# A nanobody on the sheet of Imm1

The nanobody covers a stretch of β-sheet and adjoining loops on Imm1, an immunity protein from Actinoplanes. Methionines and aromatic side chains form a hydrophobic patch there, bordered by polar and acidic residues. All structures and outcomes here are computed, reflecting a model's judgment of each interface, and none is measured.

Target sequence: MSSWHFAHESGPVTGEGAVTHLRERVAAGELETWLRHDDGRMLGVVTNGNRAMVMAMDEFGDPSRHAVDPDANGEESGYRLSNGQVDRYDNRDTIPLGTALDVVRELIDHGRWPAEVAWQDDRN

Starting nanobody: QVKLEESGGGSVQTGGSLRLTCAASGRTLINYTMGWFRQAPGKEREFVSGIRLRDGYTGYADSVKGRFTISRDNAKNTVDLQMNSLKPEDTAIYYCAAGRGPYITSRAEFMAYWGQGTQVTVSS

Predicted structure:
Amino acid sequence: MSSWHFAHESGPVTGEGAVTHLRERVAAGELETWLRHDDGRMLGVVTNGNRAMVMAMDEFGDPSRHAVDPDANGEESGYRLSNGQVDRYDNRDTIPLGTALDVVRELIDHGRWPAEVAWQDDRN
Amino acid sequence: QVKLEESGGGSVQTGGSLRLTCAASGRTLINYTMGWFRQAPGKEREFVSGIRLRDGYTGYADSVKGRFTISRDNAKNTVDLQMNSLKPEDTAIYYCAAGRGPYITSRAEFMAYWGQGTQVTVSS
């Protein structure tokens, strides 16, 4: 059974457990969160409390895709990384935070990217 | 493929300035994020600064904010790092790097391309 877990923790998580933990991290001001799979894949979630940049890395650690909201307009800032860097993204390159939590839940519980969430290929 | 070549390194006294240039060749990088990492003796490689080439949005490590300025010239396919008020702690090999996607990541393992590095030495 393949499993996902937070980058700094051992043992698997459930989708609901991960969503709860992500909410707790955001409330504590920890806006950049990484999950890793036993096969080497990673999922990054960087939020500003409203939206999230959700990015995936393949089993070799190379960027592979990120979630997009193709009809969204404008941009938002406040995406604070763990090194203190604050990023800004066009809203079309992010998704609502609630949707990002749904991506995390589905990926962990069912091993798949939700069909209703669009993504952009970040590889060659 | 993309090749990255750094130039402009050297030795200066504390308080001095240097300007590094990274020249990219092989293809147009407008949809890339480019940046600088550095590695001091005995330390891990760390993020210094990055710039999103499409819109010019910039990011900086806290240790260099206010002293370093990253800029781009998309027509020349170059990125520069102006380093002012240099300190002995800035002594390191400085590496240019390029990543795909719309985010300025501080994580070296997510960069797709790297230069060979240029030495910066700041003496007291």
């Amino acid at each position: 059974m393949s499993s996902w877990h937070f980058a700094h923790e051992s043992g698997p998580v459930t989708g609901e457990g991960a969503v709860t933990h992500l909410r707790e991290r955001v409330a504590a001001g920890e806006l950049e969160t990484w999950l890793r799979h036993d096969d080497g894949r990673m999922l990054g979630v960087v939020t500003n409390g409203n939206r999230a940049m959700v990015m995936a890395m393949d089993e070799f650690g190379d960027p592979s895709r990120h979630a997009v909201d193709p009809d969204a307009n404008g941009e938002e800032s406040g995406y604070r990384l763990s090194n203190g860097q604050v990023d800004r993204y066009d809203n079309r390159d992010t998704i609502p935070l609630g949707t990002a939590l749904d991506v995390v839940r589905e990926l962990i519980d069912h091993g798949r990217w939700p069909a209703e969430v669009a993504w952009q290929d970040d590889r060659n | 493929q993309v090749k990255l070549e750094e130039s402009g390194g050297g030795s200066v006294q504390t308080g001095g300035s240097l300007r590094l240039t990274c020249a990219a060749s092989g293809r147009t990088l407008i949809n890339y994020t480019m940046g600088w990492f550095r590695q001091a003796p005995g330390k891990e490689r760390e993020f210094v600064s990055g710039i999103r080439l499409r819109d010019g949005y910039t990011g900086y490590a806290d240790s260099v904010k206010g002293r370093f300025t990253i800029s781009r010239d998309n027509a020349k396919n170059t990125v520069d790092l102006q380093m002012n008020s240099l300190k002995p702690e800035d002594t390191a090999i400085y590496y240019c790097a390029a990543g795909r996607g719309p985010y300025i990541t501080s994580r070296a393992e997510f960069m797709a391309y790297w230069g060979q590095g240029t030495q910066v030495t700041v003496s007291s």

Numbering is sequential along each chain, with no antibody scheme, and residues are the nanobody's unless assigned to the target. Each mutant is made from the working design, the best so far, and compared with it.

## CDR3 and the methionine patch

The mutant combining Tyr57Arg in CDR2 with Arg100Ile, Tyr103Asp and Arg107Leu in CDR3 underperforms the starting design in silico. Originally, Tyr57 lies against target Asp87 and Arg88, Arg100 against target Asp122 and Arg123, and Tyr103 against target Met53, Met55, Met57 and Tyr89, while Arg107 only grazes the surface. The mutant cannot be placed reliably, so its contacts are unknown, but burying an aspartate among methionines is probably costly.

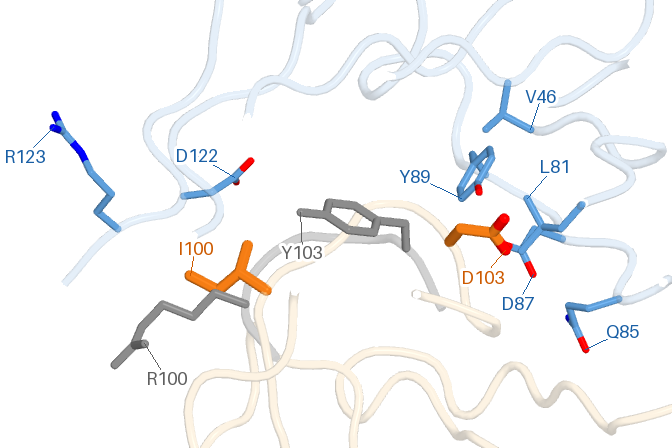
Arg100Ile and Tyr103Asp are overlaid on the earlier pose near target Tyr89, Asp122 and Arg123, with old side chains gray, new ones orange and target residues blue. Each close-up shows one of several predicted models, with close polar atoms joined by dashes; the discussion ignores those that don't recur across predictions.

Tyr32His in CDR1, together with Tyr57Arg and Phe110Arg, also underperforms. Tyr32 has no lasting contact, but Phe110 in CDR3 rests on target Trp34, Met42 and Met57. No dependable pose emerges. Arginine may fit poorly in that greasy site, though losing the Tyr57 ring could matter too.

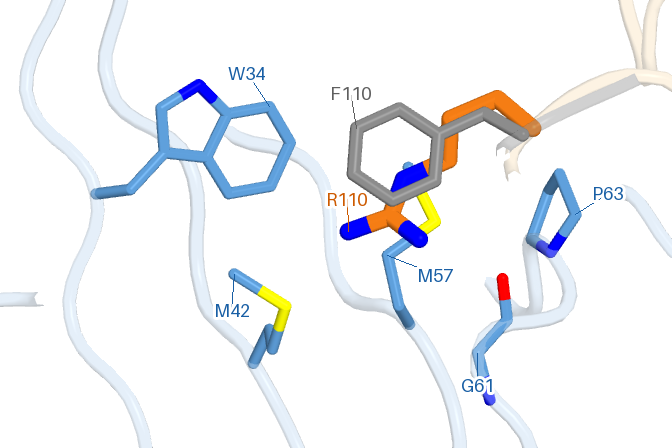
Phe110Arg is overlaid on the earlier pose beside target Trp34, Met42 and Met57.

With Arg27Gly, Gly59Ala and Phe110Gly, the nanobody underperforms in silico and its position is uncertain. In the working design, Arg27 in CDR1 hydrogen-bonds to target Asn124, and Gly59 in CDR2 brushes target Gln85. Glycine at 110 would leave the hydrophobic site unfilled, a plausible reason for the decline.

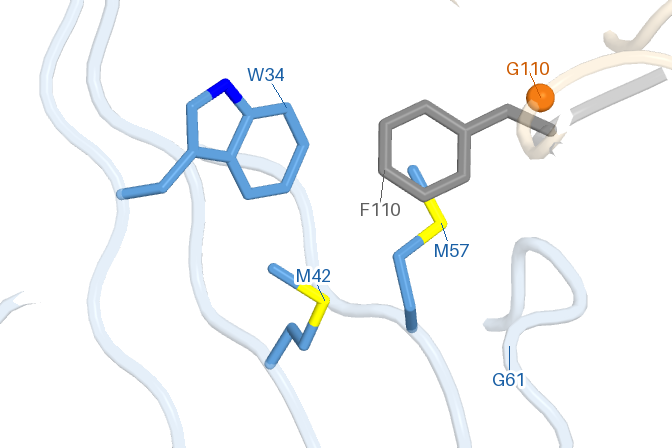
Phe110Gly is shown on the earlier pose with target Trp34, Met42 and Met57.

## CDR2 and CDR3 along the polar border

Tyr57Asn, Arg100Pro, Ile104Pro and Arg107Lys together perform about as well as the working design. The pose shifts: Asn57 hydrogen-bonds to target Asp87, and Pro100 lies on target Met55 and Met57, away from the arginine's former partners. Positions 104 and 107 touch only lightly before and after. Arg52 gains a salt bridge to target Asp87, while Ser106 loses its hydrogen bond to target Asn83. Gains and losses seem to cancel, and the starting design stays.

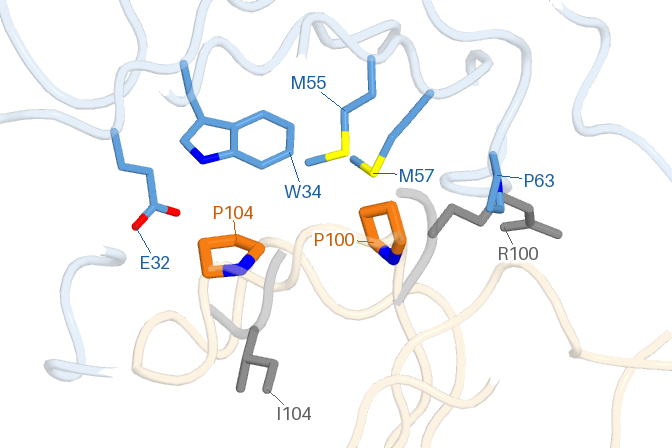
Arg100Pro and Ile104Pro appear near target Glu32, Trp34, Met55 and Met57, with the old binder laid onto the new pose.

The combination of Arg52Asn, Arg107Leu and Phe110Tyr underperforms in silico. In the working design, Arg52 in CDR2 hydrogen-bonds to the backbone of target Arg88, despite their like charges. The mutant has no trustworthy pose. Losing that bond may hurt, as may adding a hydroxyl to the ring at 110.

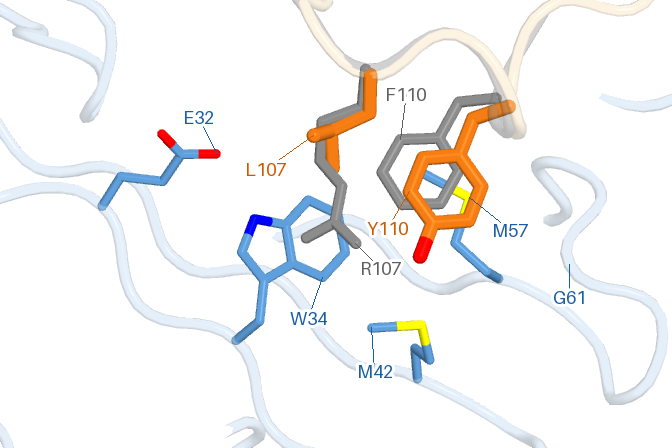
Phe110Tyr and Arg107Leu are overlaid on the earlier pose near target Glu32, Trp34 and Met42.

The mutant carrying Thr33Asn, Asp55Asn, Ile104Leu and Thr105Tyr outperforms the working design in silico. In CDR2, Asp55 sits near target Asp90, like charge against like, whereas neutral Asn55 hydrogen-bonds to it. In CDR3, Leu104 turns a glancing contact into packing against target Met55 and Leu81, and its backbone hydrogen-bonds to target Asp87. Tyr105 only skims that aspartate, and position 33 in CDR1 still has no steady partner.

The pose shifts too, letting Tyr57 hydrogen-bond to target Asp90 and Tyr103 reach target His66 and Asp122. Less repulsion and closer packing are likely explanations, though no mutation is tested alone. All four are carried forward.

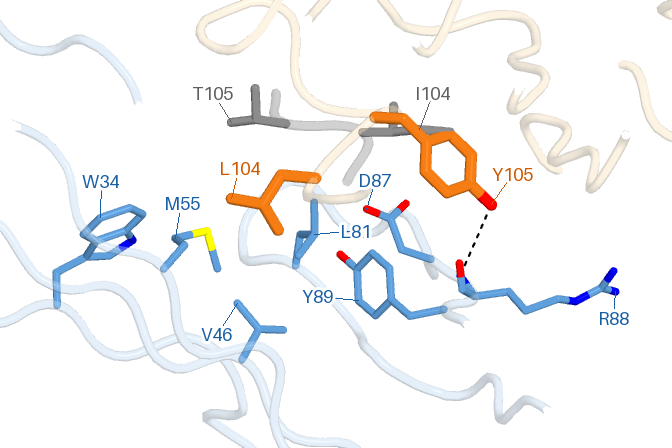
Ile104Leu and Thr105Tyr are shown with target Met55, Leu81 and Asp87.

## Along the CDR3 loop

Arg100Gln, Ser106Tyr and Phe110Thr give a mutant that underperforms the new working design. Before these mutations, Arg100 makes only light contact, Ser106 sits against target Asn83 and Gln85, and Phe110 covers target Trp34 and Met57. The new arrangement is unresolved, but tyrosine may crowd the serine's site, and threonine offers less hydrophobic surface than phenylalanine.

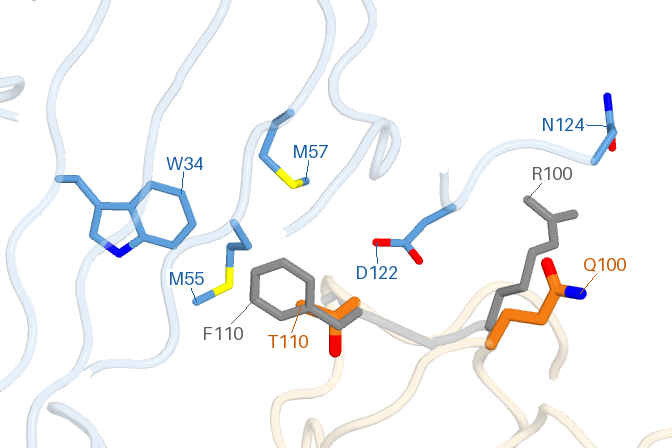
Arg100Gln and Phe110Thr are placed on the earlier pose near target Trp34, Met57 and Asp122.

The trio Tyr103Arg, Tyr105Thr and Ser106Arg underperforms by a wide margin in silico. Tyr103 in the working design spans target Met53, Met55, Pro63, His66 and Asp122, while Tyr105 is peripheral. No convincing pose remains. Despite the nearby acids, a flexible, charged arginine probably cannot replace the broadly packed ring.

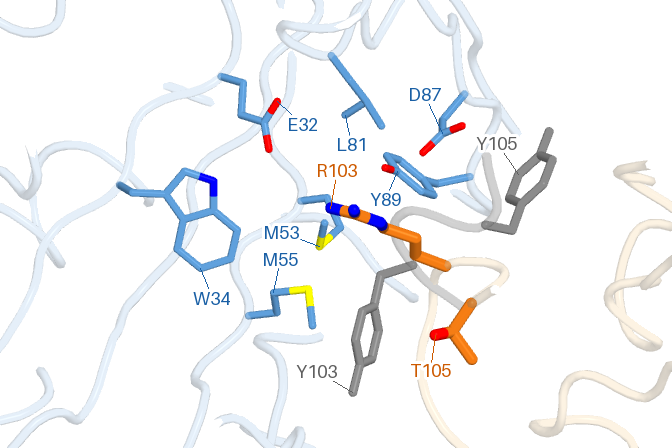
Tyr103Arg and Tyr105Thr are shown with target Met53, Met55, Asp87 and Tyr89.

Pro102Asp, Tyr103Trp and Leu104Met together also underperform heavily, with no reliable placement. They replace three consecutive contact residues, including the proline that lies against target His66 and Asp93. Aspartate there could repel the target's acid and loosen the loop, and tryptophan may be too large for the tyrosine's site.

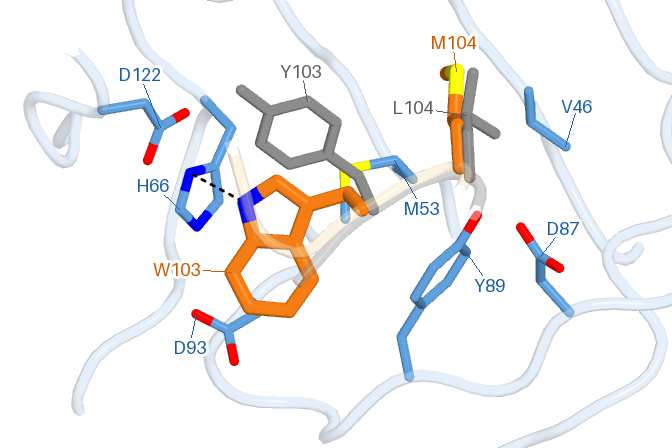
Tyr103Trp and Leu104Met appear with target Met53, His66, Tyr89 and Asp122.

The Arg100Tyr, Tyr105Phe and Phe110Ile mutant underperforms in silico. In a shifted pose, Tyr100 packs far more widely than the arginine, reaching target Met55, Met57 and Pro63 and hydrogen-bonding to target Asp122. Phe105 remains marginal. However, Ile110 keeps target Trp34 but not Met57, Asn55 loses its bond to target Asp90, and Tyr103 leaves target Asp122. Extensive new contact at one position apparently fails to repay the losses elsewhere.

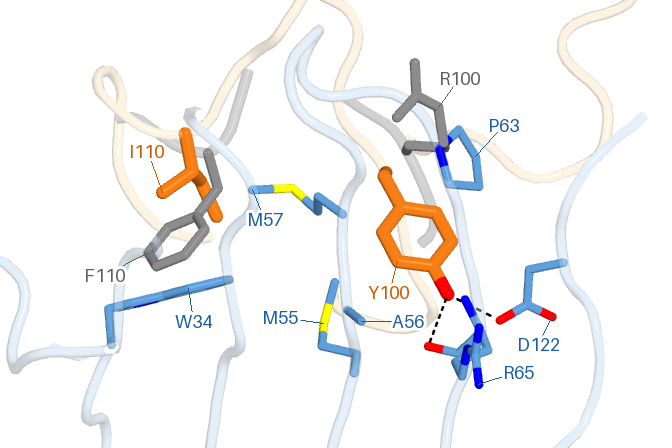
Arg100Tyr and Phe110Ile are shown near target Trp34, Met55, Met57 and Asp122, with the old binder laid onto the new pose.

## The three loops and the acidic rim

Leu29Phe and Ile30Gln in CDR1, joined by Arg52Leu in CDR2, outperform the working design by a wide margin in silico. Neither CDR1 position has a steady contact before or after. Arg52, which by now forms salt bridges with target Asp90 and Asp93, gives way to a leucine resting on target Tyr89. Framework Tyr60 gains a backbone hydrogen bond to target Gln85 and Phe110 regains target Met42, while Pro102 leaves target Asp93.

Salt bridges must repay the cost of stripping water from their charges, so hydrophobic packing may serve better here. Indirect CDR1 effects cannot be excluded. All three mutations enter the working design.

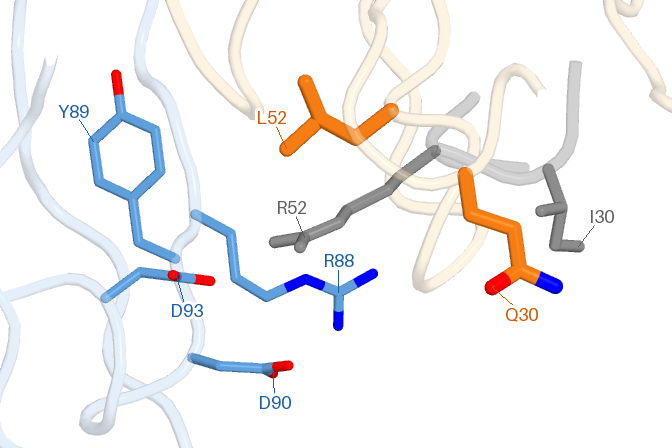
Arg52Leu and Ile30Gln are shown with target Arg88, Tyr89, Asp90 and Asp93.

With Gly101Ser, Tyr103Phe and Phe110Trp, the design underperforms sharply and has no settled pose. In the working design, Gly101 brushes target Asp122 and Tyr103 hydrogen-bonds to it. Phenylalanine lacks the hydroxyl that probably makes this bond, while the bulkier residues at 101 and 110 may strain the fit.

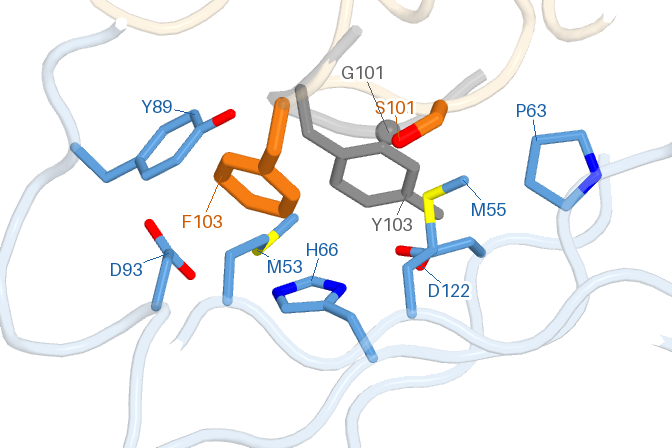
Tyr103Phe and Gly101Ser appear with target Met53, Met55, His66 and Asp122.

The mutant bearing Leu52Ile, Tyr57Trp, Arg100Tyr and Arg107Ser greatly underperforms in silico. Beforehand, Tyr57 lies against target Glu75, Arg88 and Tyr89 and hydrogen-bonds to target Asp90, while Arg107 forms a salt bridge with target Glu32. The mutant's contacts cannot be read reliably, but it probably forfeits both polar links, and isoleucine may meet target Tyr89 less neatly than leucine.

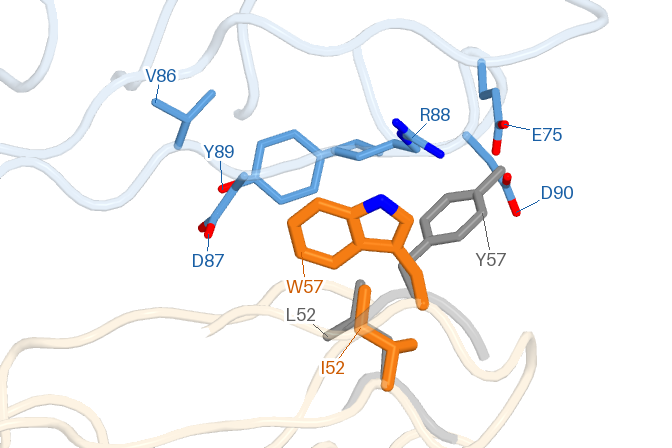
Tyr57Trp and Leu52Ile are shown with target Glu75, Arg88, Tyr89 and Asp90.

Arg27Lys, Gly101Phe, Pro102Ala and Tyr103Lys together underperform severely, leaving the binding mode uncertain. Arg27 no longer has a steady contact, so the CDR3 mutations are likelier causes. They add bulk at a glycine, remove the rigid proline lying on target His66, and swap the packed tyrosine ring for a charge.

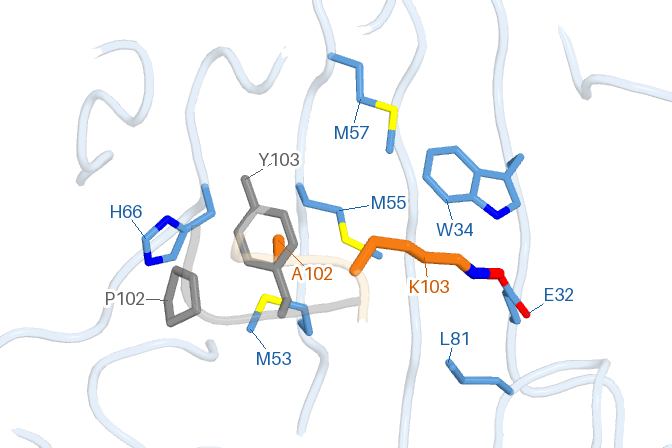
Tyr103Lys and Pro102Ala appear with target Met53, Met55, Met57 and His66.

The Asn33Thr, Arg54Ser, Asn55Asp and Ser106Thr mutant underperforms by far in silico. In the working design, Asn33 has no steady partner, CDR2's Arg54 pairs with target Asp93, Asn55 bonds to target Asp90, and Ser106 hydrogen-bonds to target Asn83. No clear pose is found. Removing a positive charge and restoring a negative one beside two target aspartates is plausibly unfavorable, and threonine's extra methyl may also interfere.

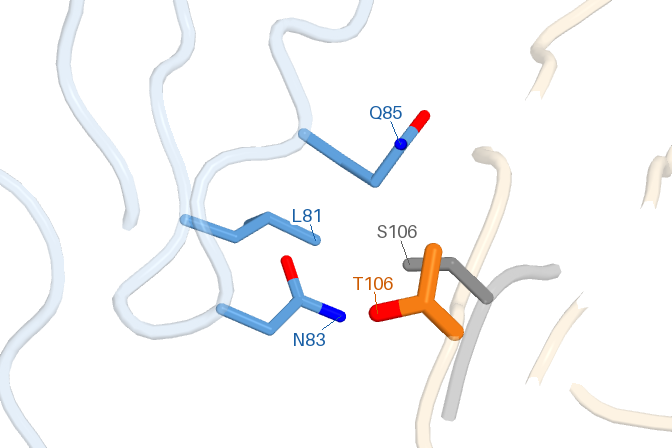
Ser106Thr is overlaid on the earlier pose beside target Leu81, Asn83 and Gln85.

## The whole interface

The best design carries Leu29Phe, Ile30Gln, Thr33Asn, Arg52Leu, Asp55Asn, Ile104Leu and Thr105Tyr. It far outperforms the start in silico, and its interface is predicted with confidence.

Final nanobody: QVKLEESGGGSVQTGGSLRLTCAASGRTFQNYNMGWFRQAPGKEREFVSGILLRNGYTGYADSVKGRFTISRDNAKNTVDLQMNSLKPEDTAIYYCAAGRGPYLYSRAEFMAYWGQGTQVTVSS

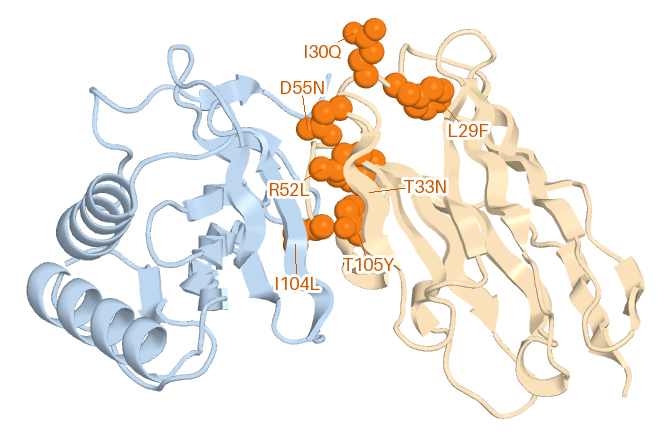
The final complex shows the target in pale blue and the binder in pale orange, with side chains that differ from the start as orange spheres.

On the target's hydrophobic patch, the predictions favor Tyr103 over Met53 and Met55, Leu104 against Trp34, Met55 and Leu81, and Phe110 over Trp34, Met42 and Met57. Every mutant altering 103 or 110 underperforms, even with another aromatic ring, although each carries other mutations too.

Around the patch, they favor a leucine at 52 on target Tyr89 and hydrogen-bonding or positive partners for the acids: Asn55 and Tyr57 for target Asp90, Arg54 for target Asp93, Tyr105 for target Asp87, and Arg107 for target Glu32. A small serine at 106 suits target Asn83 and Gln85, and proline at 102 suits target His66. The predictions argue against charges on the methionine patch, acids facing the target's aspartates, and resizing the rings that already fit.